Designing a minibinder against the chaperone Skp

The target is the bacterial molecular chaperone Skp.

Target sequence: MMKKLGLTVLIALFLYSASGFSQAKLKFGHLNSNDLFALMPERDVAQKTLQDYSKQLEDQLVAMQDELEKKYTDYQANQATLTDVVKKTKEEELTAMQQRIQTFQTNAQQELQKKESELLKPIIEKAKKAIEDVSKENGYTYVFDTGTGTLLYWPKDADDIISLVKTKLGIK

Starting binder sequence: DEILREMRRQKLFYLLDFRFEMFRLFRFGGGDDDEDDEEFEEDLLSDEFIFYLREVLDLDEDELMEIIEEFFADR

This is the structural model for those sequences.
């Protein structure tokens, strides 16, 4: 008699716990982040900005190289009239100019990479915000990036949210 | 003069470095098809850039093309 009542309570507790566990709802989406970035107008603006910045560095390099060539040509035209000490001093000057040009080239390449990162950062943040907003508004529990190569499979009927994110960003 | 020609060769290498790096940096944002490789070379070595290089560097066409080929062989 008491065993029947105890079993009934245990079954009821198990069913209650199972019901609570089965109420979780999962909705998965995906998009290709590379495709999204390619569509954002801010990317084109950033590219133009980086091109203009690169042109300024290029112009400075050309100016430094032209100065070196002029100094070398002047040295060649006059070297026959110079003492050995003066020739050595002039040659050391030309060597120092070449070193400064090489250092400028190295620094300029680093500045281009830094400038690109600075220009891309707000674009990436805007894209992430739009993805987050779309995901919350549409009830997605997870959204996966198909552009990184780490997602190995998704079904043909899985939710690609790129059109929703484009609409959120105002991209036609 | 051999030294002056080497200075001009080095100047060309630096100019090519700037253009190559510029086009490379933004290629990852959208470059996933084969047509982008041909467009990349055409954009990098545009007729306007080649004309600029010939005017600025005082190099004949054979010297210019030799250096360009050497640059891409290193890349």
């Amino acid at each position: 008699m008491m065993k029947k009542l105890g079993l009934t309570v245990l079954i009821a507790l198990f069913l209650y716990s199972a019901s609570g566990f089965s109420q979780a709802k999962l909705k998965f989406g995906h998009l290709n982040s590379n495709d999204l970035f390619a569509l954002m107008p801010e990317r084109d603006v950033a590219q133009k900005t980086l091109q203009d910045y690169s042109k300024q560095l290029e112009d400075q390099l050309v100016a430094m190289q032209d100065e070196l060539e002029k100094k070398y040509t002047d040295y060649q035209a006059n070297q026959a009239t110079l003492t050995d000490v003066v020739k050595k001093t002039k040659e050391e000057e030309l060597t120092a100019m070449q070193q400064r040009i090489q250092t400028f080239q190295t620094n300029a390449q680093q500045e281009l990479q830094k400038k690109e990162s600075e220009l891309l950062k707000p674009i990436i943040e805007k894209a992430k915000k739009a993805i987050e907003d779309v995901s919350k508004e549409n009830g997605y529990t997870y959204v996966f990036d198909t552009g990184t190569g780490t997602l190995l499979y998704w079904p043909k009927d899985a939710d690609d949210i790129i059109s929703l994110v484009k609409t959120k960003l105002g991209i036609k | 003069d051999e030294i002056l020609r080497e200075m001009r060769r080095q100047k060309l290498f630096y100019l090519l470095d700037f253009r190559f790096e510029m086009f490379r940096l933004f290629r990852f944002g959208g470059g996933d098809d084969d047509e982008d490789d041909e467009e990349f070379e055409e954009d990098l070595l545009s007729d306007e850039f080649i004309f600029y290089l010939r005017e600025v560097l005082d190099l004949d066409e054979d010297e210019l093309m030799e250096i360009i080929e050497e640059f891409f062989a290193d890349r």

All structures and outcomes described here are computed predictions, not experimental measurements.

1. The starting binder is the first working design. The change p.Phe26His replaces a ring that rests on target Ala46, Gln47, Leu50 and Glu116, at a position with a backbone hydrogen bond to target Arg43. The histidine form is predicted to grip about as tightly and is not kept. His26 only grazes target Arg43 and Gln47, so the contacts do not explain why it is tolerated.

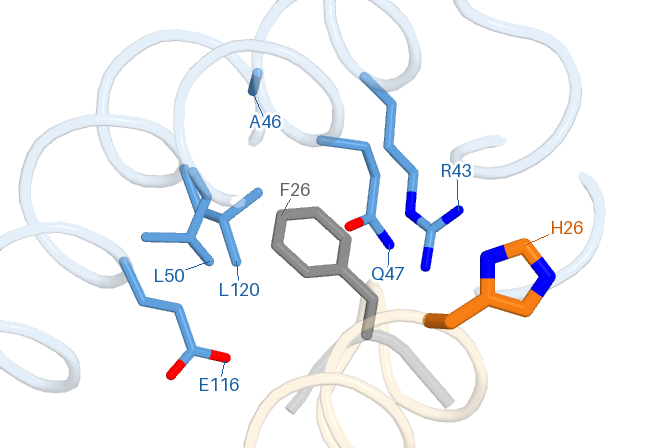
The p.Phe26His change, with the old side chain gray, the new one orange, and target residues including Arg43, Gln47 and Leu50 blue. In every panel, a dashed line is a polar contact in that particular model; the discussion ignores those that don't recur across predictions.

2. In p.Leu4Ala + p.Leu25Phe + p.Gly29Lys, binder Leu4 starts against target Glu69 and Tyr72, Leu25 lies on target Leu112, Gln113 and Glu116, and Gly29 makes only faint contact. The modelled hold loosens greatly, and the variant is dropped. No reliable bound arrangement emerges. Lost packing at position 4 or crowding at 25 could be responsible, but the changes cannot be separated.

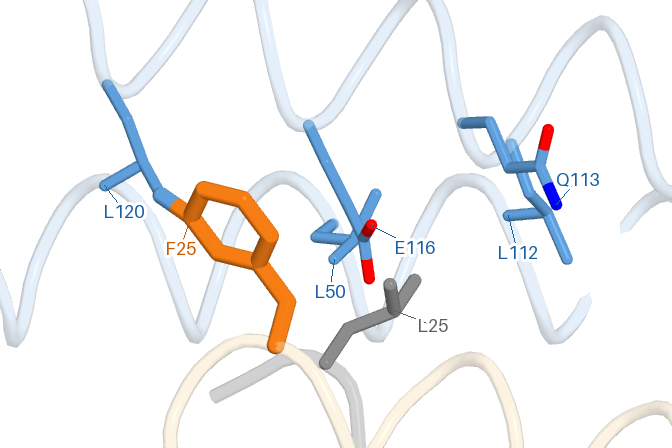
The p.Leu25Phe change beside target Leu112, Gln113 and Glu116.

3. The variant p.Asp1Met + p.Arg19Tyr + p.Phe26Trp alters the binder's Phe26 ring, its Asp1, which hydrogen-bonds to target Tyr72 and Gln76, and its Arg19, which forms a salt bridge with target Glu58. Predicted affinity is lower, and the working design stands. The variant cannot be placed with confidence, so lost polar pairing and tryptophan's bulk are only possible causes.

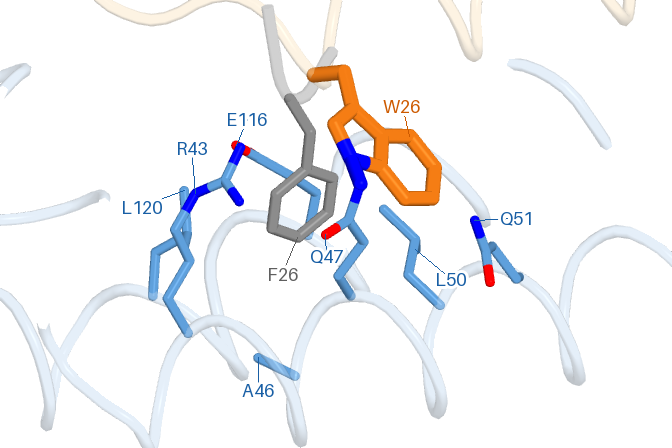
The p.Phe26Trp change near target Arg43, Gln47 and Leu50.

4. Before p.Lys11His + p.Tyr14Ser + p.Gly29Tyr, binder Lys11 touches target Val62 and Gln65 and pairs with Asp66, Tyr14 covers target Leu61, Ile101 and Gln105, and Gly29 is scarcely engaged. Essentially no shift in binding is predicted, and the changes are set aside. His11 hydrogen-bonds to target Gln65 and Glu69, Ser14 bonds to target Gln105, and Tyr29 reaches target Phe37 and Leu120. These gains may offset the lost salt bridge and aromatic packing.

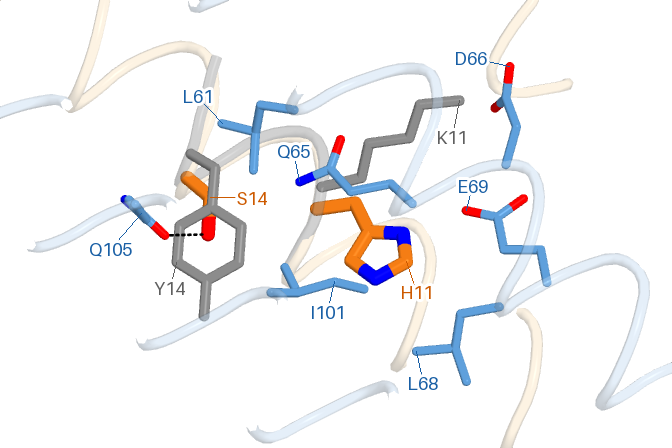
The p.Lys11His + p.Tyr14Ser changes with target Leu61, Gln65, Glu69 and Gln105.

5. The variant p.Leu4Phe + p.Gln10Asp + p.Tyr52Phe replaces the leucine against target Glu69 and Tyr72, a glutamine skimming target Gln65 and Gln98, and a tyrosine skimming target Val62. Its computed effect on binding is strongly unfavorable, and it is discarded. There is no dependable complex to inspect. Both variants that replace binder Leu4 fare very poorly, hinting that size matters there, although neither isolates it.

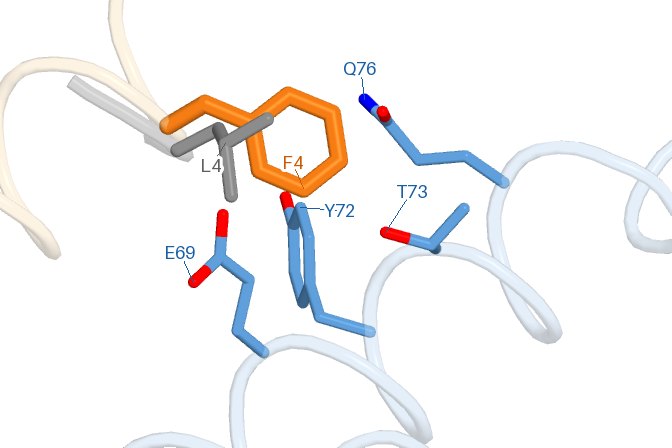
The p.Leu4Phe change beside target Glu69 and Tyr72.

6. The single change p.Lys11Val removes the lysine that lies along target Val62 and Gln65 and forms a salt bridge with Asp66. The valine form is predicted to grip more tightly and becomes the working design. Val11 nestles against target Leu61 and Gln65, while binder Arg8 gains contact with target Glu69. A compact nonpolar group beside a leucine is probably worth more here than a flexible charge pair competing with water.

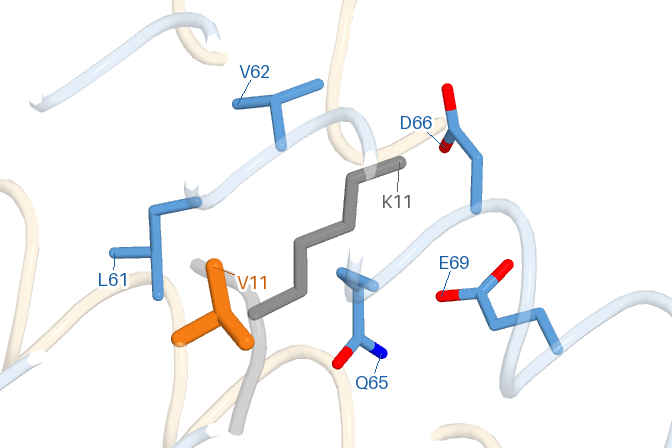
The p.Lys11Val change with target Leu61, Gln65 and Asp66.

7. In the binder's third helix, p.Val56Ile enlarges a side chain resting on target Val62. The predicted hold loosens, so valine stays. Ile56 keeps that contact, but binder Arg8 leaves target Glu69 and binder Val11 leaves target Leu61. The extra carbon may wedge the first helix away from its partners.

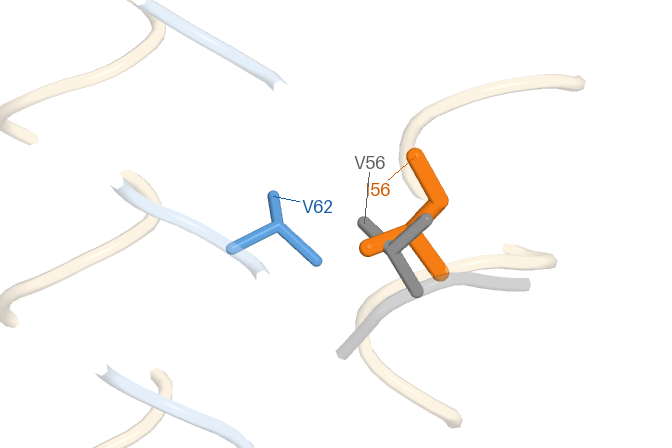
The p.Val56Ile change beside target Val62.

8. The change p.Ile3Leu reshapes a side chain lying against target Tyr72. Computed affinity is lower than for the working design, which is retained. Leu3 still meets the tyrosine, but binder Asp1 no longer packs against it. Moving the side chain's branch point perhaps disturbs the fit of the binder's amino terminus.

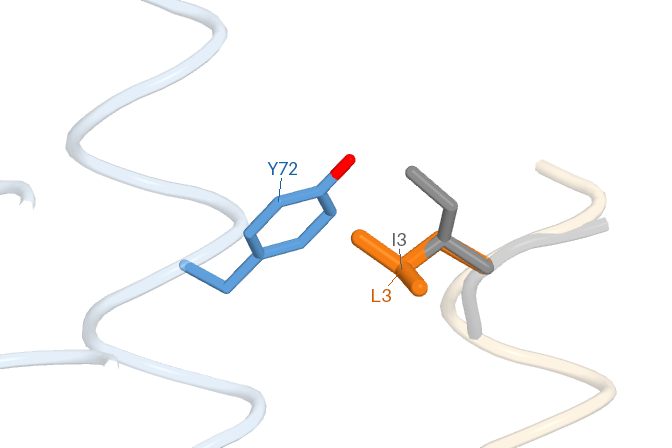
The p.Ile3Leu change beside target Tyr72.

9. In p.Tyr14Gln + p.Met22Tyr + p.Phe26Tyr, binder Tyr14 initially covers target Leu61, Ile101 and Gln105, Met22 meets target Leu50 and Gln51, and Phe26 sits among target Arg43, Ala46, Gln47, Leu50 and Leu120. Binding is predicted to decrease, and the variant is dropped. Gln14 trades target Ile101 for a hydrogen bond to Gln109, and Tyr22 adds target Ser54, but Tyr26 packs only against target Gln47. The thinner nonpolar contact at positions 14 and 26 is a plausible cause.

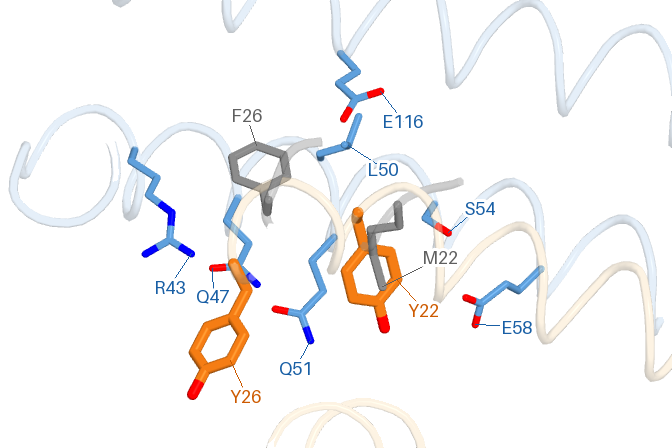
The p.Met22Tyr + p.Phe26Tyr changes with target Gln47, Leu50, Gln51 and Ser54.

10. The change p.Phe18Met replaces a ring surrounded by target Leu57, Glu58, Gln105, Ala108 and Gln109. The expected effect on binding is negligible, and phenylalanine stays. Met18 keeps most of these neighbors, exchanging target Gln109 for Leu112. A flexible hydrophobic chain apparently fills this space about as well as a ring.

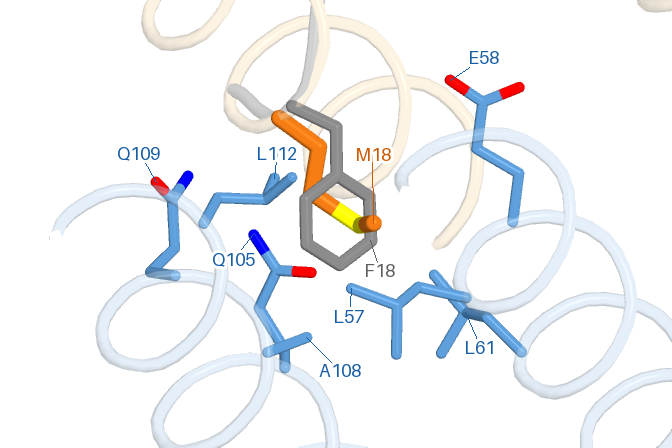
The p.Phe18Met change among target Leu57, Ala108 and Leu112.

11. Before p.Asp1Glu + p.Leu25Ile + p.Tyr52Phe, binder Asp1 touches and hydrogen-bonds to target Tyr72, Leu25 meets target Glu116 and Leu120, and Tyr52 hydrogen-bonds to target Asp59. This form is predicted to grip far less tightly and is discarded. Ile25 keeps both partners, but Glu1 has no stable contact, and Phe52 lacks the hydroxyl needed for its bond. The lost hydrogen bonds may explain the decline, though their shares are unknown.

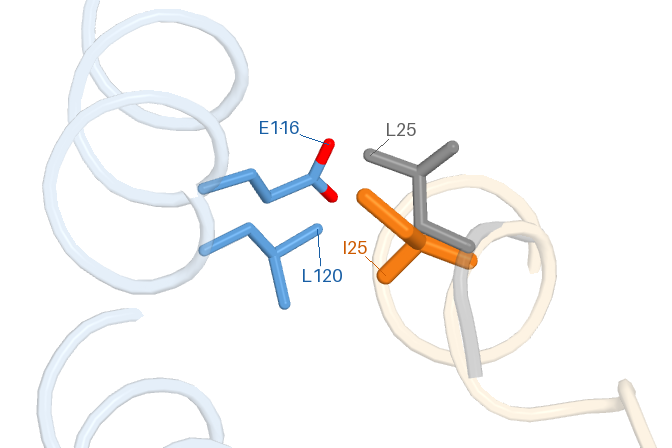
The p.Leu25Ile change beside target Glu116 and Leu120.

12. The variant p.Tyr14Thr + p.Glu21Arg + p.Met22Ile replaces the tyrosine on target Leu61, Ile101 and Gln105, the methionine on target Leu50 and Gln51, and a glutamate touching target Leu112, Gln113 and the like-charged Glu116. The modelled hold tightens, and all three changes enter the working design. Thr14 keeps target Leu61 and hydrogen-bonds to Gln105, Arg21 keeps target Leu112 and bonds to Gln113, and Ile22 retains methionine's partners. Binder Met7 also shifts from target Tyr72 to Gln98 and Ile101, and binder Gln10 bonds to target Gln102. Relief of charge repulsion probably contributes, but no change can be credited alone.

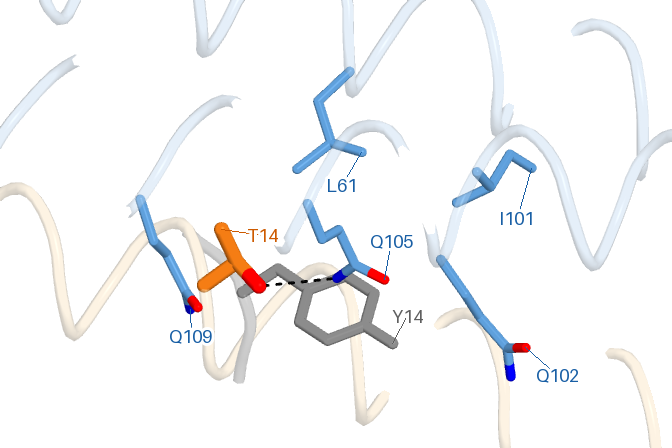
The p.Tyr14Thr change with target Leu61, Ile101 and Gln105.

13. The change p.Asp17His replaces an aspartate that just brushes target Gln109. Predicted affinity is lower, so aspartate stays. His17 packs against that glutamine and other contacts form, while binder Ile3 loses target Tyr72. That distant loss may matter, but the contacts offer no clear explanation.

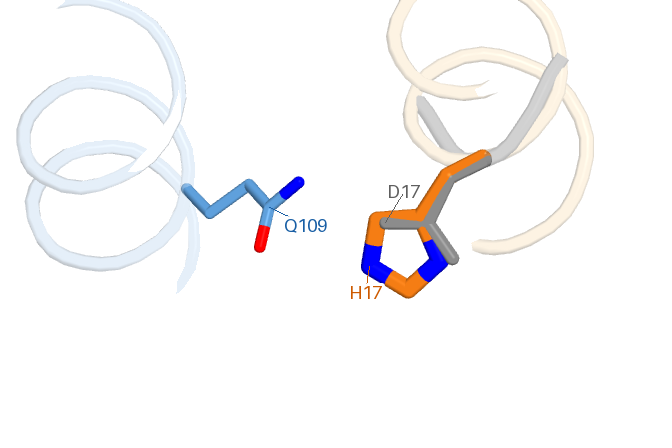
The p.Asp17His change beside target Gln109.

14. The change p.Phe51Lys puts a charge at a third-helix position with no lasting target contact. No appreciable difference in binding is computed, and the working design stands. Lys51 also stays clear of the target. Binder Arg24 gains a salt bridge to target Glu116 while binder Leu25 and Phe26 lose some packing, shifts that may cancel.

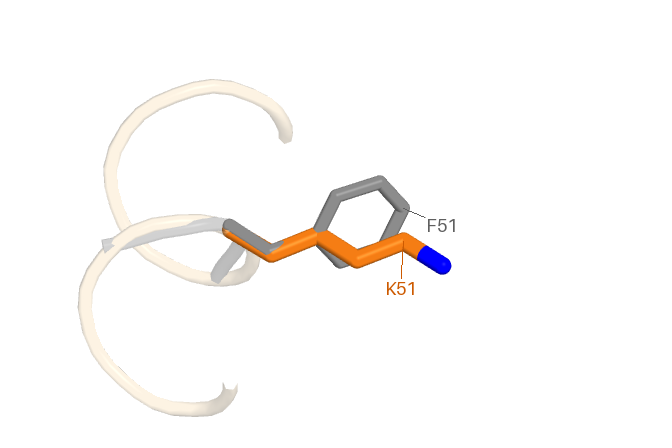
The p.Phe51Lys change, with no target residue near enough to be drawn.

15. The change p.Leu25Thr puts a small polar residue where leucine lies against target Glu116 and Leu120. Its predicted effect on binding is neutral, and it is not adopted. Thr25 keeps both neighbors and hydrogen-bonds to the glutamate, perhaps compensating for its smaller nonpolar surface. Elsewhere, binder Ile3 loses target Tyr72.

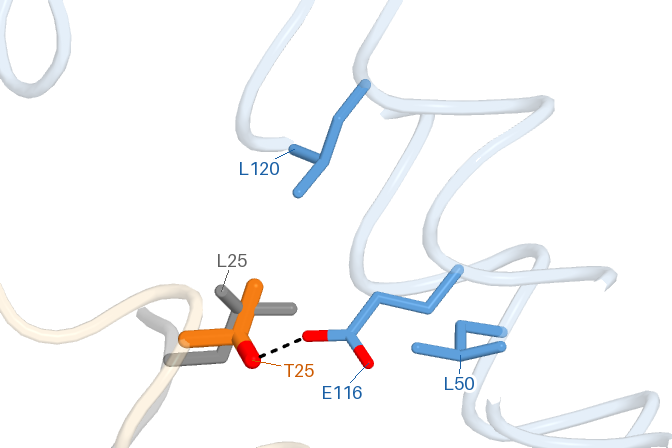
The p.Leu25Thr change with target Leu50, Glu116 and Leu120.

16. The variant p.Phe28Tyr + p.Gly29Asn + p.Tyr52Phe alters binder residues at the fringe: Phe28 grazes target Arg43, Gly29 grazes target Asp35, and Tyr52 now only skims target Lys55, Glu58, Asp59 and Val62. This form is expected to grip less tightly and is dropped. The new residues remain marginal, so contacts do not explain the result. Losing glycine's backbone freedom might strain the loop.

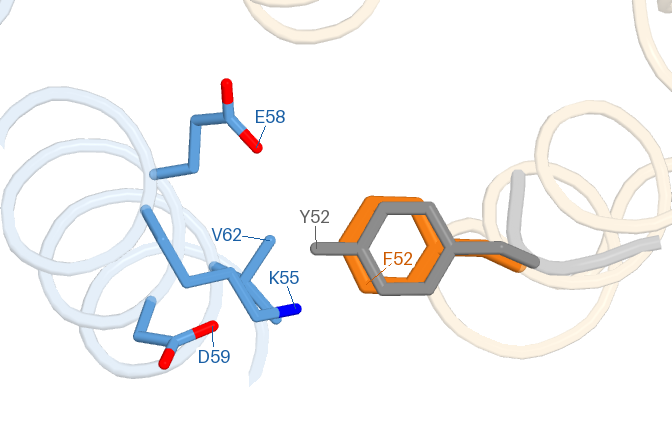
The p.Tyr52Phe change near target Lys55, Glu58, Asp59 and Val62.

17. In p.Leu12Ala + p.Leu25Thr + p.Asp34Glu, binder Leu25 starts against target Glu116 and Leu120, while binder Leu12 and Asp34 have no persistent target contact. The predicted hold tightens, and the variant becomes the working design. Thr25 hydrogen-bonds to target Glu116, which binder Arg21 now also touches; Ala12 and Glu34 stay off the interface. Because p.Leu25Thr alone makes little difference, the gain presumably needs one or both of the other changes, perhaps through helix stability or positioning.

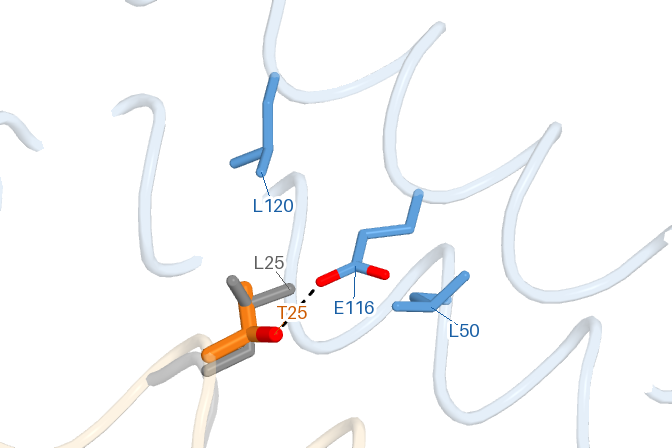
The p.Leu25Thr change beside target Leu50, Glu116 and Leu120.

The best design overall is variant 17, which carries p.Lys11Val + p.Leu12Ala + p.Tyr14Thr + p.Glu21Arg + p.Met22Ile + p.Leu25Thr + p.Asp34Glu. It is predicted to bind far better than the starting binder, and its interface is modelled with confidence.

Final binder sequence: DEILREMRRQVAFTLLDFRFRIFRTFRFGGGDDEEDDEEFEEDLLSDEFIFYLREVLDLDEDELMEIIEEFFADR

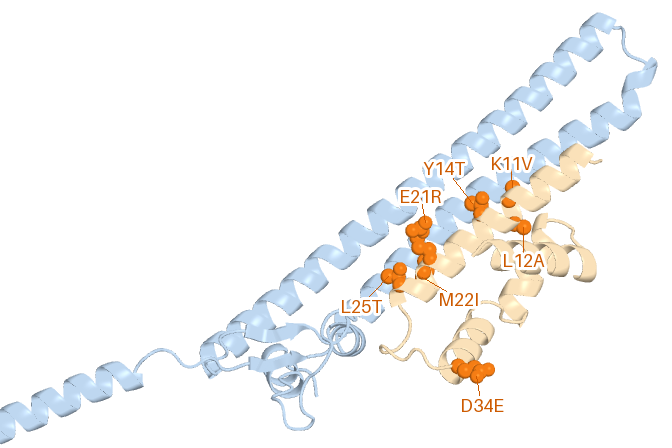
The whole final complex, with the target pale blue, the binder pale orange, and side chains that differ from the start as orange spheres.

The predictions favor a binder whose first helix lays a mostly nonpolar stripe along Skp's helices. At one end, binder Ile3 and Leu4 meet target Tyr72, supported by a hydrogen bond from binder Asp1. In the middle, binder Met7 reaches target Leu68 and Ile101, and a small hydrophobic residue at position 11 suits target Leu61 better than lysine does. Position 18 accepts phenylalanine or methionine. At the other end, binder Ile22 covers target Leu50, and binder Phe26 sits among target Arg43, Ala46, Gln47 and Leu120.

Beside this stripe, the favored designs match polar partners. Binder Thr14 hydrogen-bonds to target Gln105, while target Glu116 receives a salt bridge from binder Arg21 and a hydrogen bond from binder Thr25. The benefit of these residues appears only in combinations of changes.

The predictions disfavor leucine at binder position 3, histidine at 17 and isoleucine at 56, each tested alone. Less certainly, they argue against an acidic residue at 21, replacing Asp1 or Leu4, enlarging Phe26, or removing the hydroxyl of Tyr52.